The target is a DUF2059 domain-containing protein from Prevotella: MRYFFAPLLFCLLLIPTYSSAQNNDSLTISDKEYRAAVERLVMVSGGRKALETSYPLLMESLKKMCYYVPDEIMKQIEEKFRTVFFDNINELYVPVYKKYYTLEELKACADFYETPLGKKVAATTPLLTKDLFEASQEASKNIIKEVLKDLNLDEKESSEK

The starting minibinder is: MQELLEEVEELIKSDKYSRDEKRTIVAMAIFIVQLANVIAGGNSLEAAQAVETLEKLMEEVDN

Predicted complex (target, then binder):
């Protein structure tokens, strides 16, 4: 782990190539169904669109930070990341989803996201997360004020920081 | 994530790499963190803090 940077980056770029030679003819029908179910779930939950929207912006930012890197090398880097995270993204998703969900559960989850309630859940989850974080911060500040009041350390600025 | 930040910090403090190589290391780390955050659902405070730390390391490399 201490030698993370080049070996890990190189491994990330090579591991998908190693697995990306995966031939659809070598997959069983249930494996193909599982992959399709994962792809559908990621689509209807908004995950695919989020990736499609963010990747060009992140890559542009990387290119700006590495302006001294020859265009040919940066293009190769961009292509390798595209292969892993777009062309072969199921090689990342499928092993992770298989730890937690059966095929039927994936289908049921995707079906849920297509209902009116499911669409609302997908749309509101980021908002709910933000609002809960803010509520938790406010509750924490109130607890600290109560502790200070109980200790007669009322209004001490250093305790509120 | 902390293991990534520690390894990057060790690498940029090393004498093994040029300034441009150090910039590349930090830039790739930022990209990897941000991309992983998007794939995982996009709202990680840990990822945001990691990017902030890496951006400070980039300033150190530029000095």
């Amino acid at each position: 782990m201490r030698y993370f940077f080049a070996p890990l980056l190189f491994c990330l770029l090579l591991i998908p190539t190693y697995s990306s030679a995966q031939n659809n003819d070598s997959l069983t029908i249930s494996d193909k169904e599982y992959r399709a179910a994962v792809e559908r779930l990621v689509m209807v939950s908004g995950g695919r669109k989020a990736l499609e929207t963010s990747y060009p912006l992140l890559m542009e930012s990387l290119k700006k930070m590495c302006y001294y890197v020859p265009d040919e090398i940066m293009k190769q880097i961009e292509e390798k990341f595209r292969t892993v995270f777009f062309d072969n993204i199921n090689e990342l998703y499928v092993p992770v989803y298989k730890k937690y969900y059966t095929l039927e559960e994936l289908k049921a989850c995707a079906d849920f996201y297509e209902t009116p309630l499911g669409k609302k859940v997908a749309a509101t989850t980021p908002l709910l997360t933000k609002d809960l974080f803010e509520a938790s911060q406010e509750a924490s500040k109130n607890i600290i004020k109560e502790v200070l009041k109980d200790l007669n350390l009322d209004e001490k600025e250093s305790s509120e920081k | 994530m902390q293991e990534l930040l520690e390894e990057v910090e060790e690498l940029i403090k090393s004498d093994k790499y040029s300034r441009d190589e150090k910039r590349t290391i930090v830039a790739m780390a930022i990209f990897i963190v941000q991309l992983a955050n998007v794939i995982a659902g996009g709202n990680s405070l840990e990822a945001a803090q990691a990017v902030e730390t890496l951006e400070k390391l980039m300033e150190e490399v530029d000095n």

Every structure and outcome here is a computed prediction, with no experiment behind it.

Round 1: what do L4I and E7Q do? Both positions lie in the binder's first helix, and neither L4 nor E7 has a steady contact with the target.

Result: the pair is computed to be neutral. I4 makes no lasting contact and Q7 only grazes target L14, so the starting design remains the incumbent, the best so far.

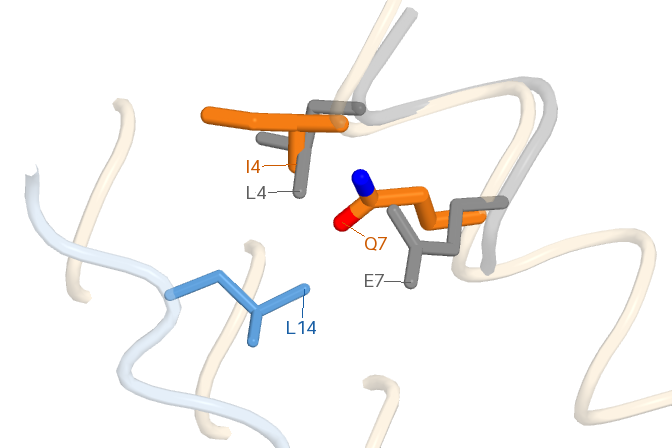
L4I and E7Q near target L14, with the old binder laid onto the new pose, old side chains in gray, new ones in orange and target residues in blue. Here and below, any dashes link polar atoms that lie close in one sampled model; only those that persist from model to model count as bonds in the text.

Round 2: how does I30Y fare? Binder I30, in the second helix, rests against target M65.

Result: it ranks worse and is dropped. Y30 hardly reaches M65, suggesting that a compact aliphatic group fits this methionine better than a long, flat ring.

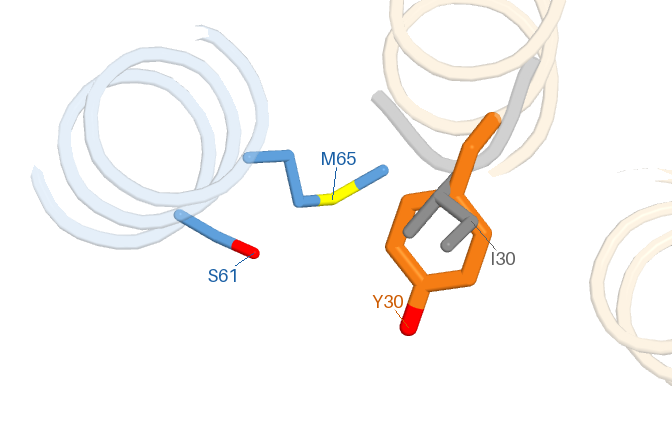
I30Y with target S61 and M65.

Round 3: what happens with F31W? Binder F31, in the same helix, nestles among target Y55, L58, M59, L62 and F81.

Result: the mutation is computed to be strongly unfavorable. The variant cannot be placed on the target with confidence. Tryptophan's larger ring system may not fit the hydrophobic pocket that holds phenylalanine.

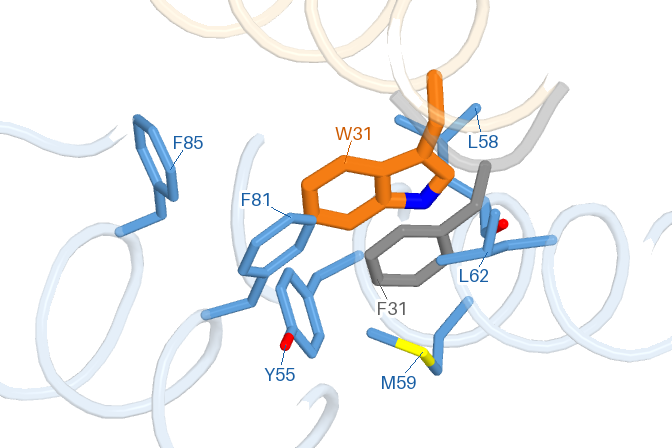
F31W with target Y55, L58, M59, L62, F81 and F85.

Round 4: what about L4Y with A27F? Binder L4 has no regular partner, while A27, in the second helix, touches target M65.

Result: the ranking is essentially unchanged, and the incumbent stays. Y4 finds no partner, and F27 meets target M65 and C66. Binder Y17, E21 and L35 pick up target P7, F4 and Y55, respectively. However, binder D20 loses its hydrogen bond to target Y68, and binder R23 lets go of both M65 and Y68. The gains and losses may cancel.

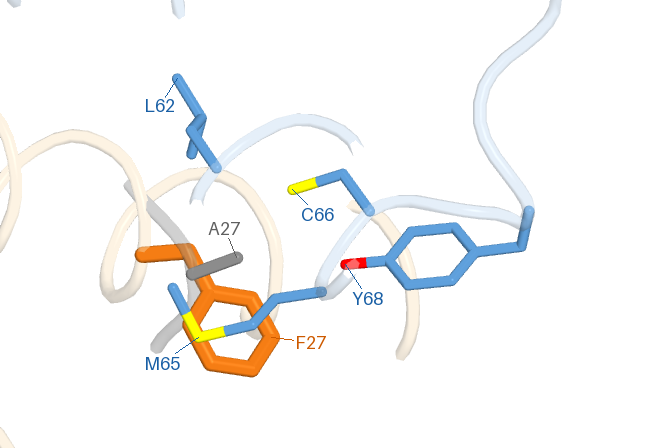
A27F with target L62, M65, C66 and Y68.

Round 5: how does L35E play out? Binder L35 sits a helical turn beyond F31, against target L58 and F85.

Result: this variant ranks far worse, and no reliable binding arrangement is predicted. Glutamate would bring a charge into a greasy patch, where shedding its water is probably too costly.

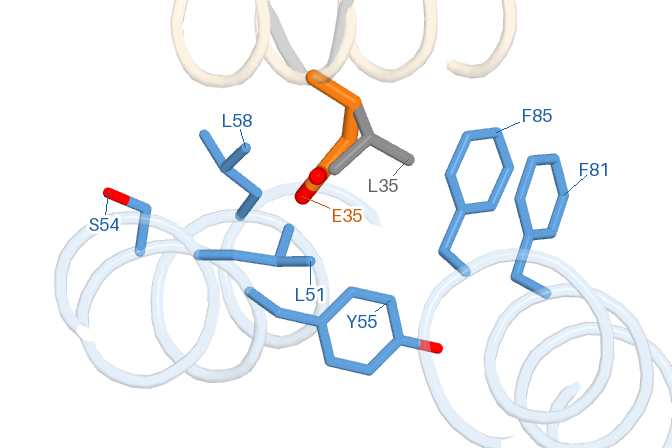
L35E laid onto the earlier design's pose, with target L51, S54, Y55, L58, F81 and F85.

Round 6: what does V38E do? Another turn along, binder V38 contacts target L51 and S54.

Result: it ranks level with the incumbent and is not kept. E38 lies against S54 and hydrogen bonds to it but gives up L51, while binder M28 loses target L62. With a polar partner available, this position seems able to house a charge.

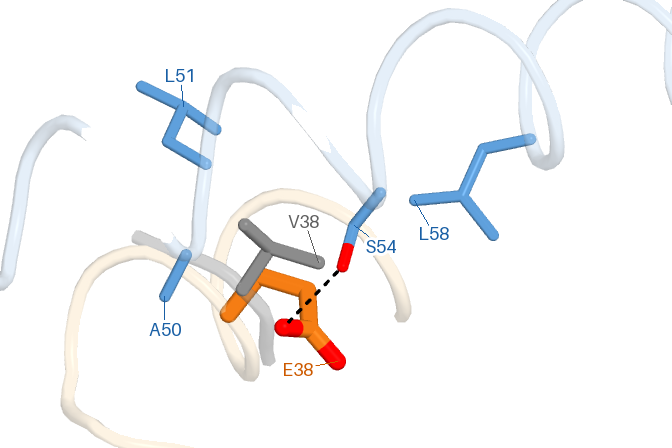
V38E with target A50, L51, S54 and L58.

Round 7: what follows from I32M? Binder I32, in the second helix, leans on target F81.

Result: the swap is computed to be neutral. M32 keeps the F81 contact, so either nonpolar side chain appears to serve, and the incumbent stands.

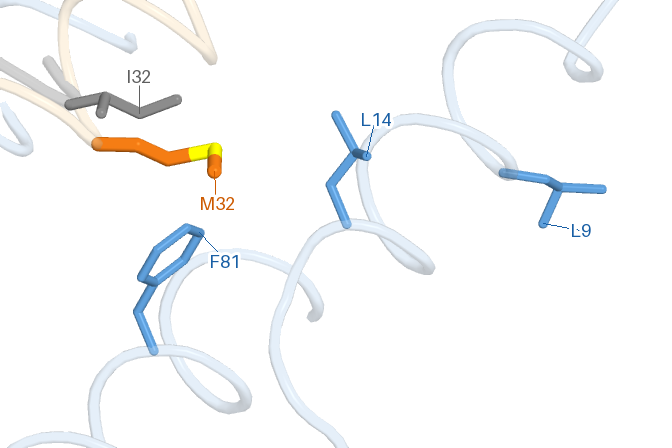
I32M with target L9, L14 and F81.

Round 8: does E7D matter? Binder E7 has no consistent contact with the target.

Result: the ranking hardly moves. D7 keeps the charge and also stays out of the interface, so E7 remains.

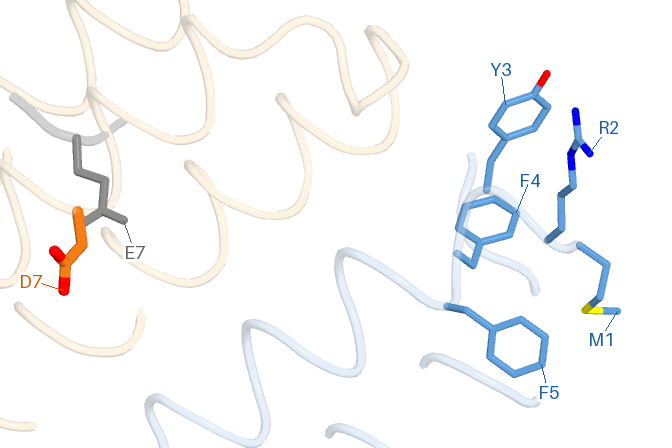
E7D with target M1, R2, Y3, F4 and F5.

Round 9: how do M28I and L35W fare together? On the binder's second helix, M28 touches target L62 and F81, and L35 touches target L58 and F85.

Result: the pair ranks about the same and is set aside. W35 spreads across target L51, S54, Y55, L58, F85 and F86, but I28 only brushes its partners and binder I39 loses F85. Position 35 apparently has room for a large hydrophobic group, though losses nearby may offset its wider reach.

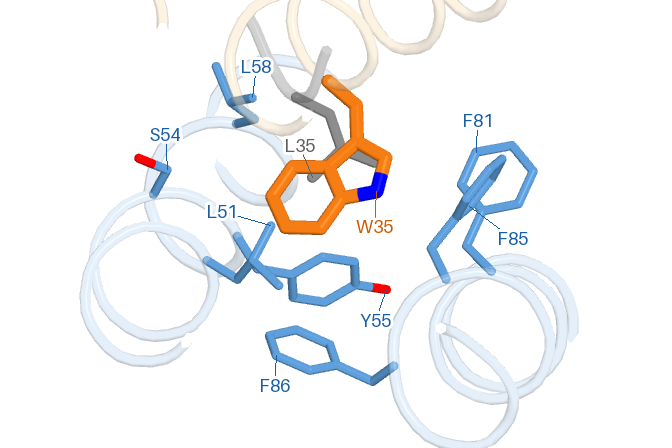
L35W with target L51, S54, Y55, L58, F81, F85 and F86.

Round 10: what comes of E3D and E10Q? Both glutamates belong to the binder's first helix and lack steady target contacts.

Result: the mutations are computed to make no real difference and are not retained. The binder shifts on the target, but neither new residue engages it.

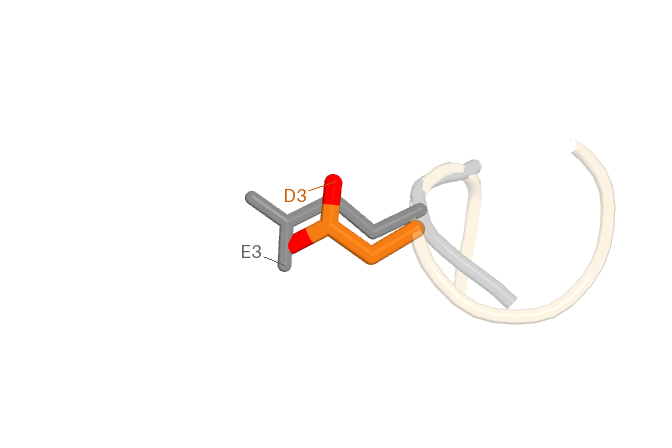
E3D with the old binder laid onto the new pose and no target residue close enough to draw.

Round 11: what is the effect of V38N with I39L? Binder V38 meets target L51 and S54, and its neighbor I39 meets target F85.

Result: the combination is computed to be unfavorable. N38 holds only S54, while L39 reaches target L51, F85 and Y93. Binder E21 gains target F4, and binder M28 loses target L62. V38E lost the same contacts without a penalty, so those losses alone do not explain the drop, and neither mutation can be singled out.

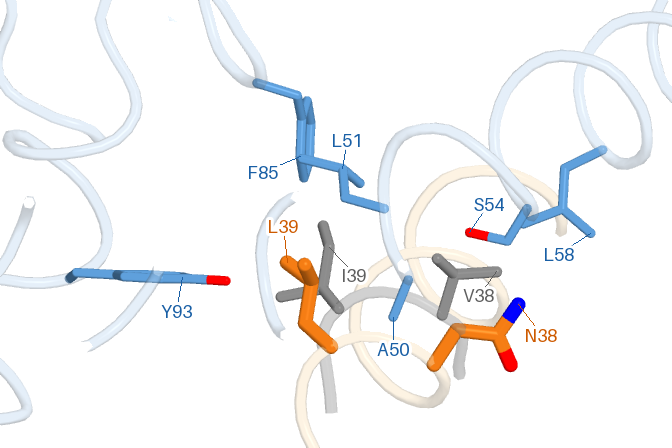
V38N and I39L with target A50, L51, S54, L58, F85 and Y93.

Round 12: what does D20L bring? Binder D20, early in the second helix, lies against Y68 in a target loop and hydrogen bonds to it through its own backbone.

Result: D20L ranks better and becomes the incumbent. L20 still rests on Y68, although the hydrogen bond is gone. Binder L35 gains target Y55, while binder M28 and V38 lose target L62 and L51, respectively. Leucine is probably a better companion for the tyrosine ring than a charged aspartate.

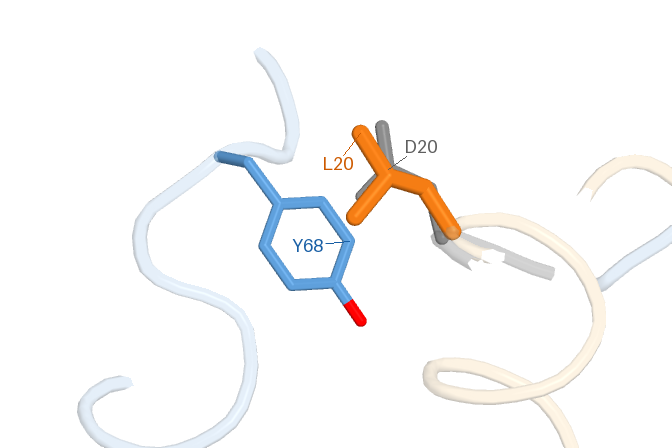
D20L with target Y68.

Round 13: how does F31Y do on this background? Binder F31 still sits among target Y55, L58, M59, L62 and F81.

Result: the change is computed to be unfavorable, so F31 stays. Y31 loses Y55 and keeps the rest. The added hydroxyl likely brings unwanted bulk and polarity to a snug pocket, in keeping with the tryptophan result.

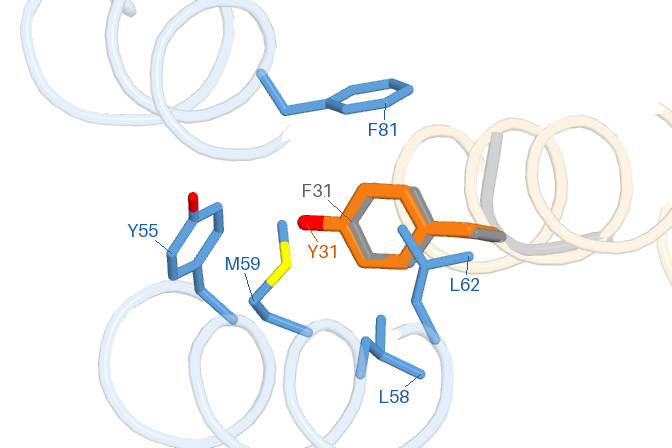
F31Y with target Y55, L58, M59, L62 and F81.

Round 14: what if M28Y accompanies F31Y? In the incumbent, binder M28 touches target P7, and F31 occupies its usual pocket.

Result: the double mutant ranks far worse. The binder moves, Y28 meets target L62, I77 and F81, and binder V38 regains target L51, while Y31 again misses Y55. Since F31Y alone costs less, Y28 appears to add to the penalty, perhaps by crowding the neighboring ring.

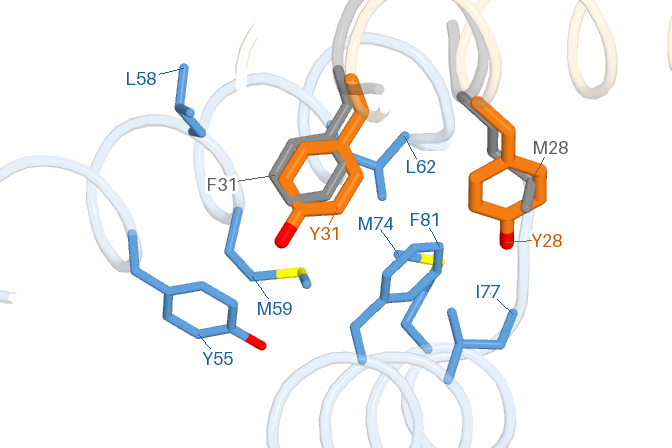
M28Y and F31Y with target Y55, L58, M59, L62, M74, I77 and F81.

Round 15: what about M28L? The incumbent's M28, a turn before F31, has target P7 as its partner.

Result: this mutation is computed to be favorable and joins D20L in the incumbent. The binder repositions, with L28 against target L62 and F81. Leucine may fit here because it is more compact than tyrosine, less flexible than methionine and branched farther from the backbone than isoleucine.

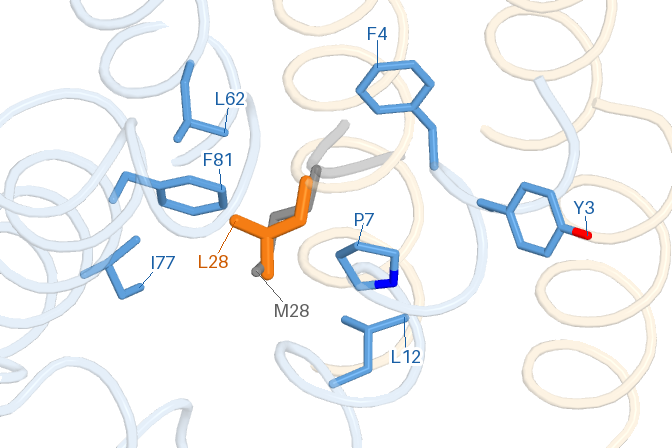
M28L with target Y3, F4, P7, L12, L62, I77 and F81.

Round 16: how does R23L turn out? Binder R23, in the second helix, hydrogen bonds to the backbone of target M65 and lies along target Y68.

Result: it ranks worse, and R23 is retained. L23 cannot make that hydrogen bond and only skims Y68, though binder Y17 picks up target P7. Arginine's reach and polar tip both seem useful beside this loop.

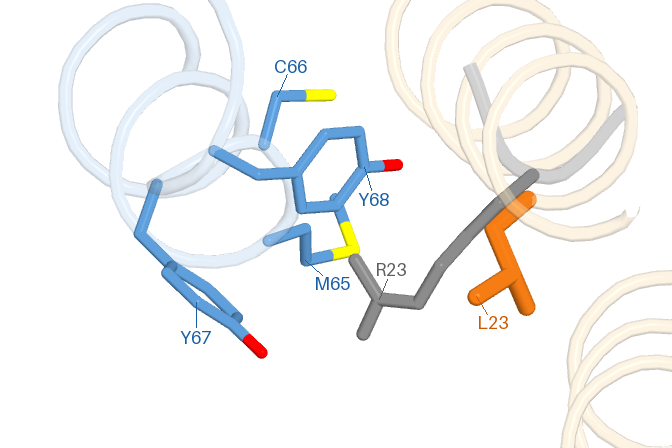
R23L with target M65, C66, Y67 and Y68.

Round 17: does V8A change anything? Binder V8 is in the first helix, with no persistent target contact.

Result: the mutation is computed to be neutral and is left behind. The binder's placement shifts, but A8 likewise finds no partner.

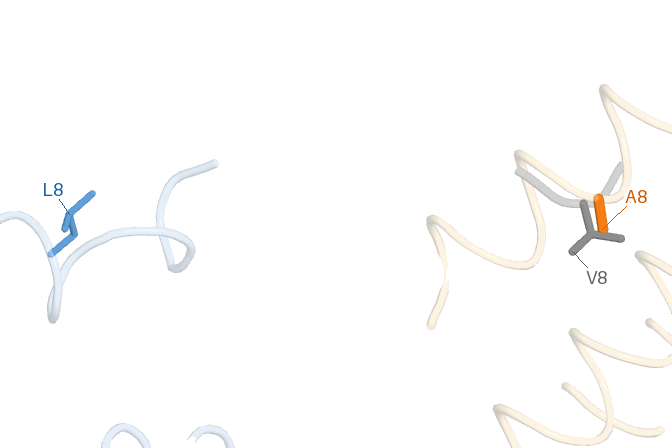
V8A with target L8.

Round 18: what do Q34R and A36G do together? In the binder's second helix, Q34 touches target L58, while A36 has no steady contact.

Result: the pair ranks better, and both mutations enter the incumbent. R34 still lies on L58, and G36 makes no lasting contact. Arginine's long stem may cover the leucine well, but the contacts do not explain the gain, and neither mutation was tried alone.

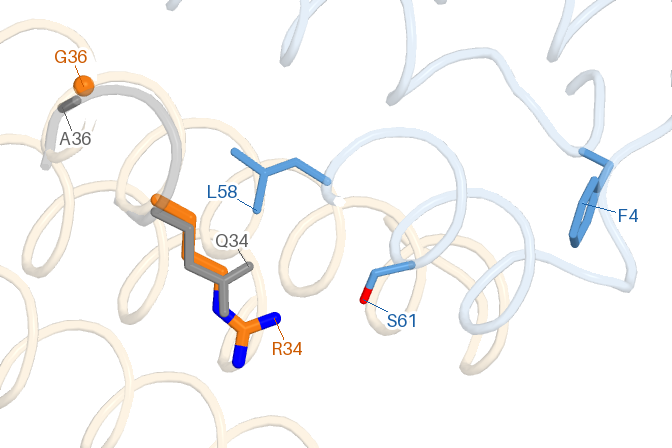
Q34R and A36G with target F4, L58 and S61.

The best design overall carries D20L, M28L, Q34R and A36G. It ranks far better than the start, and its interface is predicted with confidence.

Its sequence is: MQELLEEVEELIKSDKYSRLEKRTIVALAIFIVRLGNVIAGGNSLEAAQAVETLEKLMEEVDN

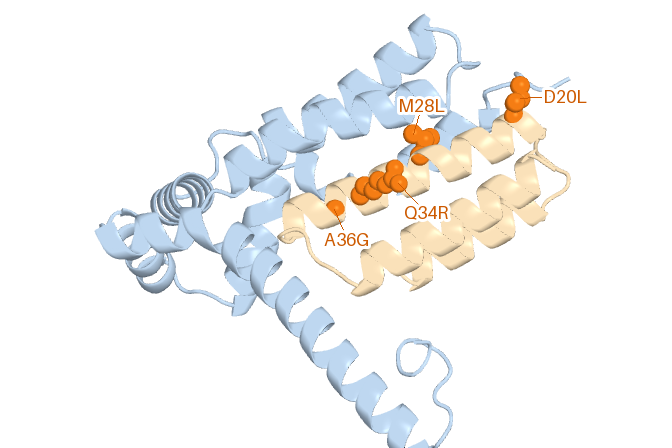
The whole final complex, with the target in pale blue, the binder in pale orange and side chains that differ from the start as orange spheres.

For this target, the predictions favor a largely hydrophobic face on the binder's second helix. At its center is F31, among target Y55, L58, M59, L62 and F81. Around it, they favor leucine at 28 against target L62, isoleucine at 30 against M65, isoleucine or methionine at 32 against F81, and a hydrophobic residue at 35 against L58 and F85.

Near target Y68, the preferred binder residues are leucine at 20 and arginine at 23, which also hydrogen bonds to the M65 backbone. Binder T24 hydrogen bonds to Y68 as well, though it was never varied. Farther along, R34 is favored in combination with G36, position 38 accepts valine or glutamate beside target S54, and I39 covers target F85.

The predictions argue against tyrosine or tryptophan at 31, tyrosine at 30, glutamate at 35 and leucine at 23, as well as the pairings of Y28 with Y31 and N38 with L39. The first-helix mutations tried offer no computed gain, and additional contacts alone do not guarantee a better rank.